Q: What surface of the target does this binder cover?

A: A patch of loops and adjoining helix on a thioredoxin-dependent peroxiredoxin from Agaricomycetes. The binder is a nanobody. All structures and binding changes here are computed, not measured.

Q: I number each chain sequentially, without an antibody scheme.

Target: MTFQSLIGKPAPSITLPNYDGQTFTFTPGGTGLPAAIFFYPHAGTYGCTREACQFRDAIAEKHTFKPGRVQIIGISTDSVKKQQAFVEKEKLTYPVLSDVDKVAVTAYGVGKGLMGLATVARVTFIIDKKGILRDALDATVNYGAHSKFVSKWLDKLDEEDKAAAPATT

Starting binder: QLQLVESGGGLVQAGGSMRLSCAASGSIIDSAMGWHRQAPGKQRELVAAIFFGDTNYDDSVKGRFTISRDNTKNTVYLQMNSLKVEDTAVYYCARLIDEKNKKFYWGQGTQVTVSS

Folding the sequences together gives this model.
Amino acid sequence: MTFQSLIGKPAPSITLPNYDGQTFTFTPGGTGLPAAIFFYPHAGTYGCTREACQFRDAIAEKHTFKPGRVQIIGISTDSVKKQQAFVEKEKLTYPVLSDVDKVAVTAYGVGKGLMGLATVARVTFIIDKKGILRDALDATVNYGAHSKFVSKWLDKLDEEDKAAAPATT
Amino acid sequence: QLQLVESGGGLVQAGGSMRLSCAASGSIIDSAMGWHRQAPGKQRELVAAIFFGDTNYDDSVKGRFTISRDNTKNTVYLQMNSLKVEDTAVYYCARLIDEKNKKFYWGQGTQVTVSS
């Protein structure tokens, strides 16, 4: 199964250890907020560090990325210990989950990146406030595209919400 | 124009080792680089890739081949250990130009022949 077959459907739930060792649960639609879940090959490598820091900076700097407006979640197959070291070194400000058994990787249909040589691709998923998977970006080498992809989708989802709102006077 | 020149190929006995080099005419620091190989009658296949410090390998070469690079020399290496007859191929250094369309800039290739 690939992630393409999930687009337009309810996103899979996730229950995984967070970087601090505590269990984290993602319930699609459960917060009433959109979510961006980004999968990455390996904690602490150059591309993964740049990507994770771009999300950290967006959360600090952009209105649409504020915690009350979107749920940002990072996932890789690294151990809890490696994820903790990554979060502490890079001062990440969002959940960073450990998927050593590829449970979330499998459920989301994340394939191999770099033309089959990276065991886990860099894929970012957009999930709307109702828990529907709307889109995904699969770009392992272009690590800088993922935060922009999320930003464009958050703007689009805001416009959808404005269009659906009752008229006011 | 970026040029890629492979060297280090030749004849080696099974179980032996060989190191391939790929010298680039310009900077490779921001590039995804790879080694591909093509055996007679087969399609060219990616066997190892490097992007900054991130390395990845085809299952057939894991534990035997190591890709590395020296950004100060603009050179990518492939260390091949425990060579098998089935590793016999022309080995090409490649720079990924377009990830979506799988487009590469290629070197001319270097022959690796593993004898039993």

Is it favourable to put valine in place of Asp58 and proline in place of Glu99?

A: Asp58, in CDR2, grazes target Leu117; Glu99, in CDR3, meets target Ala139 and hydrogen-bonds to the Thr140 and Val141 backbone. The prediction is unfavourable. No reliable pose emerges, perhaps because proline cannot make those bonds.

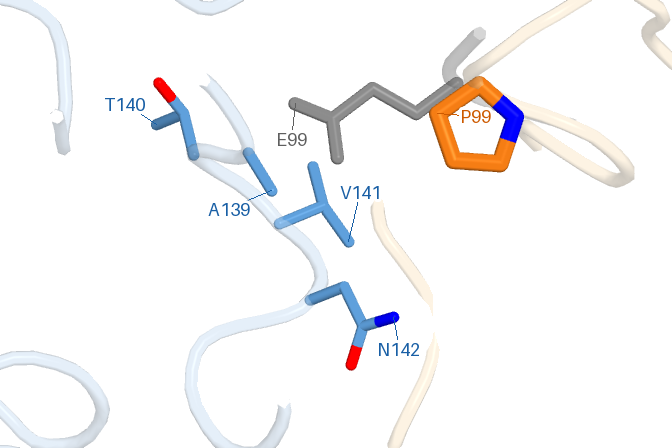
Proline (orange) in place of Glu99 (gray), overlaid on the earlier pose beside target Thr140 and Val141 (blue). Dashes in these pictures mark polar contacts in a single prediction; the discussion ignores those that don't recur across predictions.

Q: Which way does binding move with tryptophan in place of Phe52 and aspartate in place of Gly53?

A: In CDR2, Phe52 rests against target Tyr46, while Gly53 has no steady partner. Predicted binding moves upward, making this the working design. Trp52 keeps that contact, and Asp53 meets target Thr45 and hydrogen-bonds to Tyr46's backbone. That anchor plausibly helps, though either substitution could contribute.

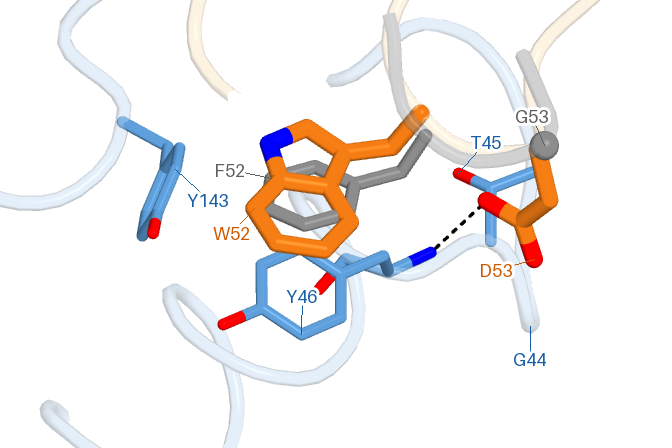
Tryptophan in place of Phe52 and aspartate in place of Gly53, beside target Thr45 and Tyr46.

Q: Suppose it has threonine in place of Asp53, isoleucine in place of Leu96 and arginine in place of Phe104. What happens?

A: Asp53 holds the target backbone; CDR3's Leu96 and Phe104 lie against target Met115. Binding is predicted to weaken greatly, leaving no dependable pose. Arginine may suit the greasy methionine poorly, but no substitution is isolated.

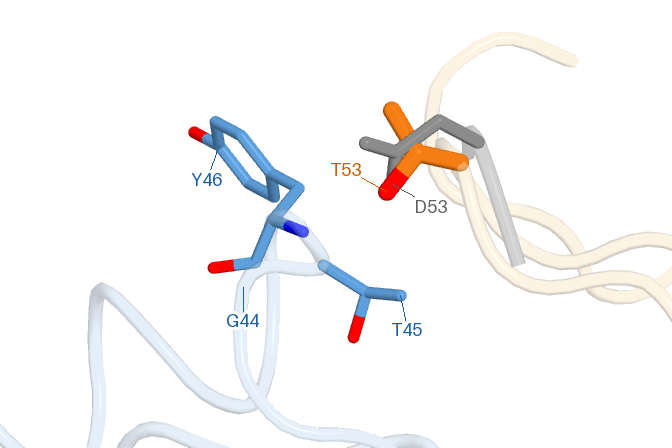
Threonine in place of Asp53, overlaid on the earlier pose beside target Thr45 and Tyr46.

Q: What happens with aspartate in place of Gly34 and tyrosine in place of Asp54?

A: Gly34, in CDR1, brushes target Met115; Asp54 touches target Thr45 and hydrogen-bonds to His42. Predicted binding falls sharply. The pose is uncertain, so a buried charge or a lost bond is only a guess.

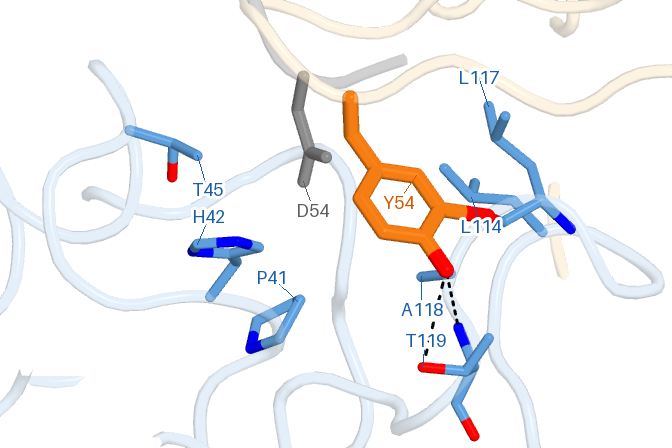
Tyrosine in place of Asp54, with target His42 and Thr45.

Q: How does tryptophan in place of both Asn56 and Glu99 alter recognition?

A: Asn56, in CDR2, contacts target Leu117 and Ala118; Glu99 bonds to target Thr140 and Val141. Modelled recognition worsens greatly. The binder cannot be placed reliably, possibly because the large rings do not fit.

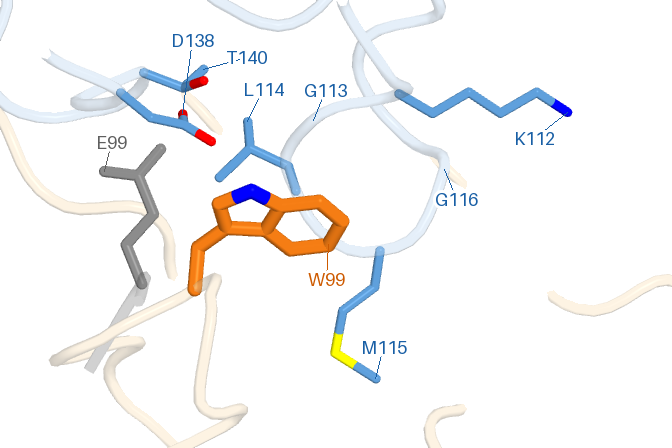
Tryptophan in place of Glu99, with target Met115 and Thr140.

Q: Is glycine in place of Asn56 favourable?

A: Asn56 still sits against target Leu117 and Ala118. The prediction is favourable, and the working design takes Gly56. It only skims target Leu114 and Leu117, and binder Phe51 loses target Leu114. Contacts don't explain the gain; glycine may relieve crowding or backbone strain.

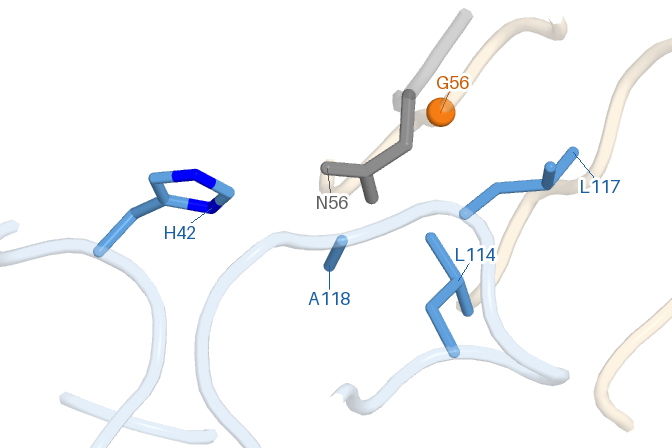
Glycine in place of Asn56, with target Leu114, Leu117 and Ala118.

Q: Where does binding go with phenylalanine in place of Trp52 and glycine in place of Asp53?

A: Both existing residues engage target Tyr46, and Asp53 also touches Thr45. Predicted binding goes down. Phe52 reaches target Tyr46 and Tyr143, but Gly53 holds nothing and binder Asp54 loses its bond to target His42. The missing hydrogen bonds probably matter.

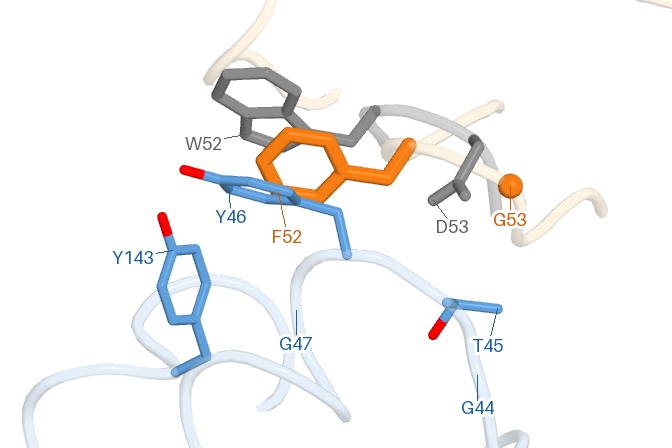
Phenylalanine in place of Trp52 and glycine in place of Asp53, with target Tyr46 and Tyr143.

Q: Suppose a trial puts isoleucine in place of Ala32 and asparagine in place of Asp53. What follows?

A: Ala32, in CDR1, grazes target Met115 and Val141; Asp53 engages target Thr45 and Tyr46. Little change is predicted, and neither substitution is kept. Ile32 reaches target Leu114, Thr140 and Val141. Asn53 preserves the backbone bond, suggesting that charge is dispensable there, unless opposing effects cancel.

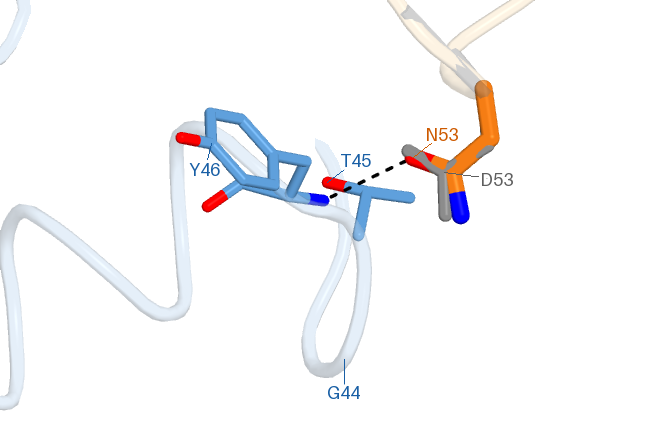
Asparagine in place of Asp53, with target Thr45 and Tyr46.

Q: What happens with isoleucine in place of Ala32, phenylalanine in place of Asp58 and tryptophan in place of Phe104?

A: Ala32 and Asp58 only brush the target, while Phe104 leans on its Met115. Predicted binding rises, and all three join the working design. Ile32 again meets target Leu114, Thr140 and Val141, Phe58 skims Leu117, and Trp104 keeps Met115. Fuller hydrophobic packing may help, though the credit cannot be divided.

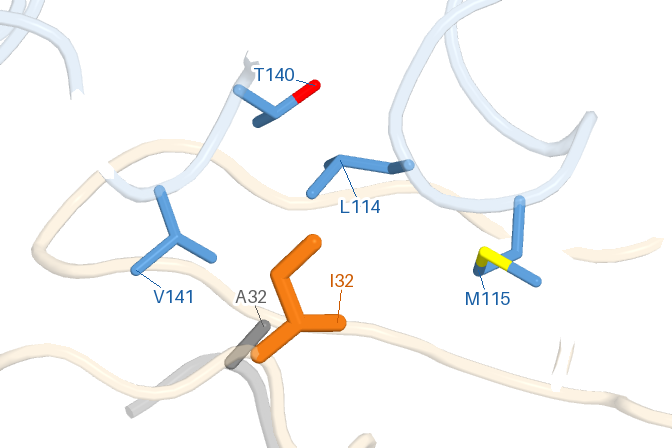
Isoleucine in place of Ala32, with target Leu114, Thr140 and Val141.

Q: How does valine in place of Thr55 alter recognition?

A: Thr55, in CDR2, scarcely reaches target Leu114. Modelled recognition is about unchanged, so threonine stays. Valine only grazes target His42 and Leu114, suggesting a peripheral position.

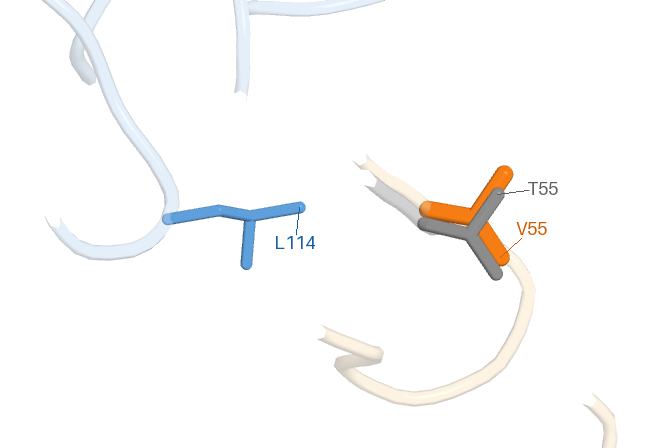
Valine in place of Thr55, with target Leu114.

Q: Are isoleucine in place of Phe51 and tyrosine in place of Leu96 favourable?

A: Phe51, in CDR2, rests on target Val141 and Tyr143, and Leu96 on target Met115. The prediction is unfavourable. Ile51 contacts target Leu114 instead, Tyr96 keeps Met115, and binder Trp52 gains target Gly47, Val141 and Tyr143. Binder Ile32 and Asp54 lose target Leu114, which may contribute.

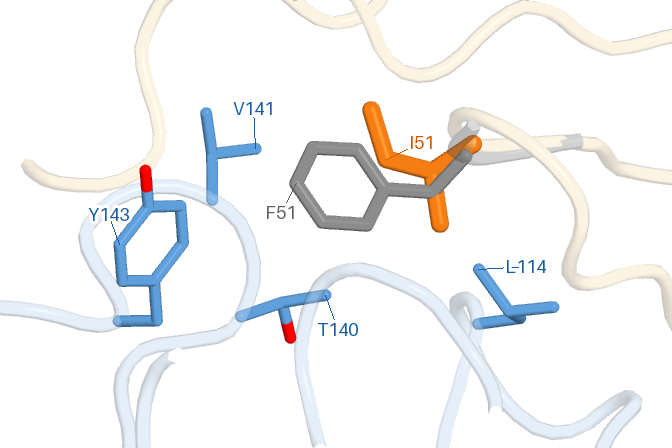
Isoleucine in place of Phe51, with target Leu114, Val141 and Tyr143.

Q: Which way does binding move with tryptophan in place of Phe51 and lysine in place of Asp53?

A: Phe51 covers target Val141 and Tyr143; Asp53 bonds to target Tyr46. Predicted binding drops steeply. Trp51 adds target Gly47 and Thr140, but Lys53 finds no steady partner and binder Asp54's bond to target His42 disappears. The polar losses probably outweigh the extra packing.

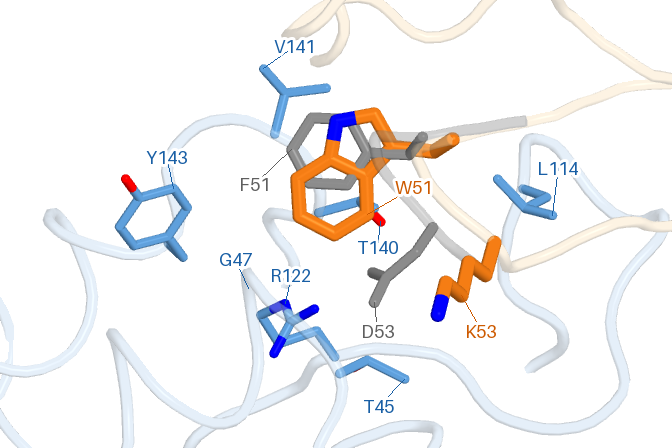
Tryptophan in place of Phe51 and lysine in place of Asp53, with target Thr45, Val141 and Tyr143.

Q: Suppose there is tyrosine in place of Ser31 and leucine in place of Phe51. What then?

A: Ser31, in CDR1, has no lasting contact; Phe51 still covers target Val141 and Tyr143. Binding is predicted to improve, and both are carried forward. Tyr31 stays unengaged, Leu51 keeps target Val141, and binder Trp52 spreads onto target Gly47, Val141 and Tyr143. Leucine may make room for it, but the unfavourable Ile51 trial shows the same spreading, so that explanation is incomplete.

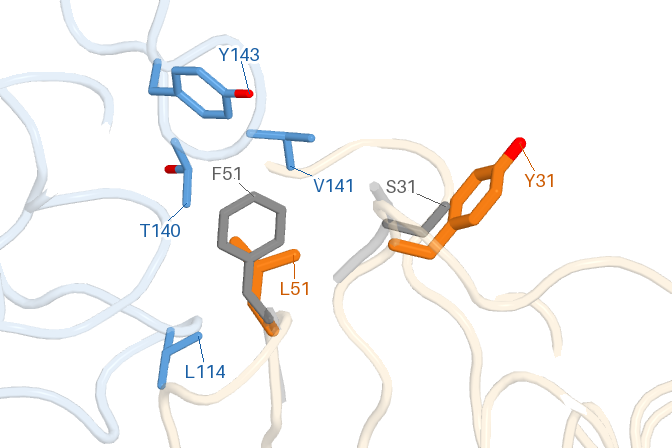
Leucine in place of Phe51 and tyrosine in place of Ser31, with target Val141 and Tyr143.

Q: What happens with just glycine in place of Asp53?

A: Asp53 lies against target Thr45 and Tyr46, bonding to the latter's backbone. Predicted binding falls heavily. Gly53 loses those contacts, and binder Asp54 releases target His42. This trial isolates Asp53, which seems both to anchor the loop and to position its neighbour.

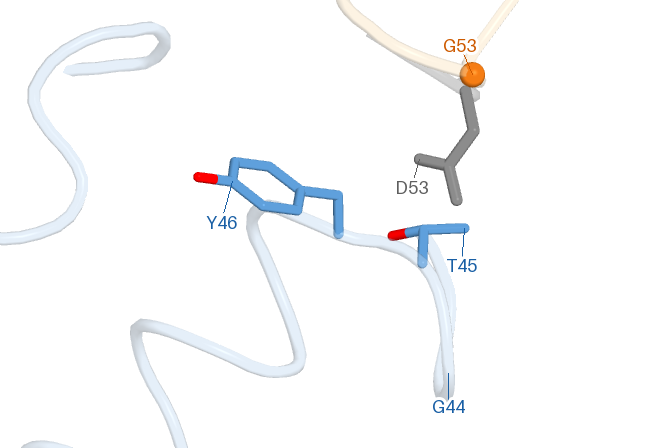
Glycine in place of Asp53, with target Gly44, Thr45 and Tyr46.

Q: How do proline in place of Ile50 and asparagine in place of Phe58 alter recognition?

A: These CDR2 residues lightly touch target Leu114 and Leu117, respectively. Modelled recognition is much worse. Pro50 makes no steady contact and Asn58 still skims target Leu117, but the binder shifts, breaking Asp53's bond to the target backbone. Proline may distort the loop.

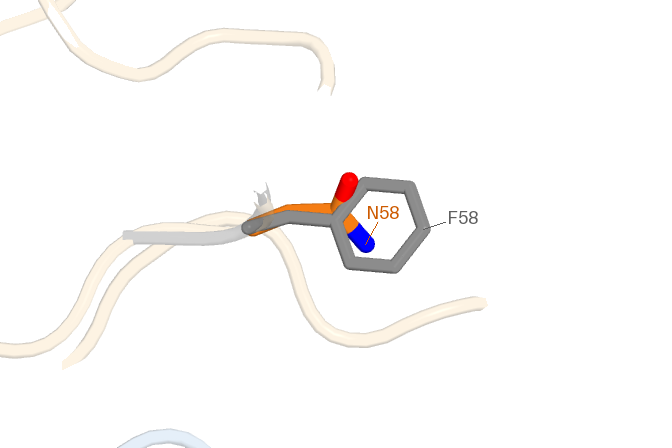
Asparagine in place of Phe58, with the old binder overlaid on the new pose and no target residue near enough to draw.

Q: Are leucine in place of Trp52 and phenylalanine in place of Gly56 favourable?

A: Trp52 spans target Tyr46, Gly47, Val141 and Tyr143; Gly56 brushes target Leu114 and Leu117. The prediction is strongly unfavourable, with no trustworthy pose. Lost aromatic packing and crowding at position 56 are both plausible causes.

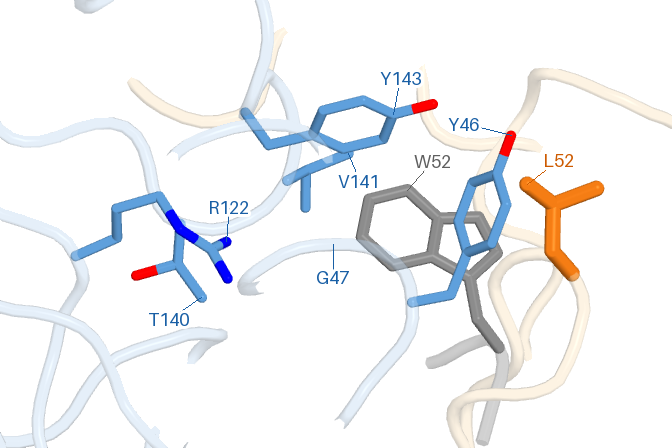
Leucine in place of Trp52, with target Tyr46, Val141 and Tyr143.

Q: Which design comes out best overall?

A: The one carrying Tyr31, Ile32, Leu51, Trp52, Asp53, Gly56, Phe58 and Trp104. It is predicted to bind far better than the starting binder, with a confidently modelled interface.

Its sequence: QLQLVESGGGLVQAGGSMRLSCAASGSIIDYIMGWHRQAPGKQRELVAAILWDDTGYFDSVKGRFTISRDNTKNTVYLQMNSLKVEDTAVYYCARLIDEKNKKWYWGQGTQVTVSS

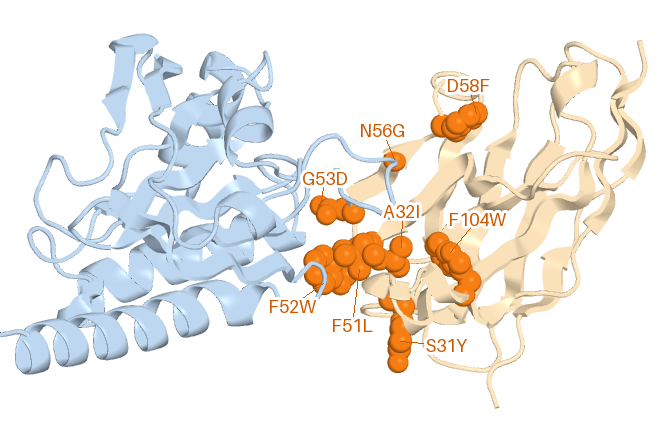
The final complex, with the target pale blue, the binder pale orange and side chains that differ from the start as orange spheres.

Q: What does this target want from a binder?

A: The predictions favour hydrophobic packing beside short polar anchors. In CDR2, that means a broad aromatic at 52 against target Tyr46 and Tyr143, leucine at 51 on target Val141, and aspartates at 53 and 54 bonding to the target's Tyr46 backbone and His42. Asparagine may also serve at 53.

Target Met115 gathers the binder's hydrophobic Leu46, Leu96 and Trp104, along with Lys102. Binder Ile32 covers target Leu114, and binder Glu99 bonds to target Thr140.

The clearest predicted preferences are aspartate over glycine at binder position 53 and glycine over asparagine at 56. Combined substitutions argue, less directly, against bulk at 54, 56 or 99, lysine at 53, charge at 34 or 104, and proline at 50 or 99.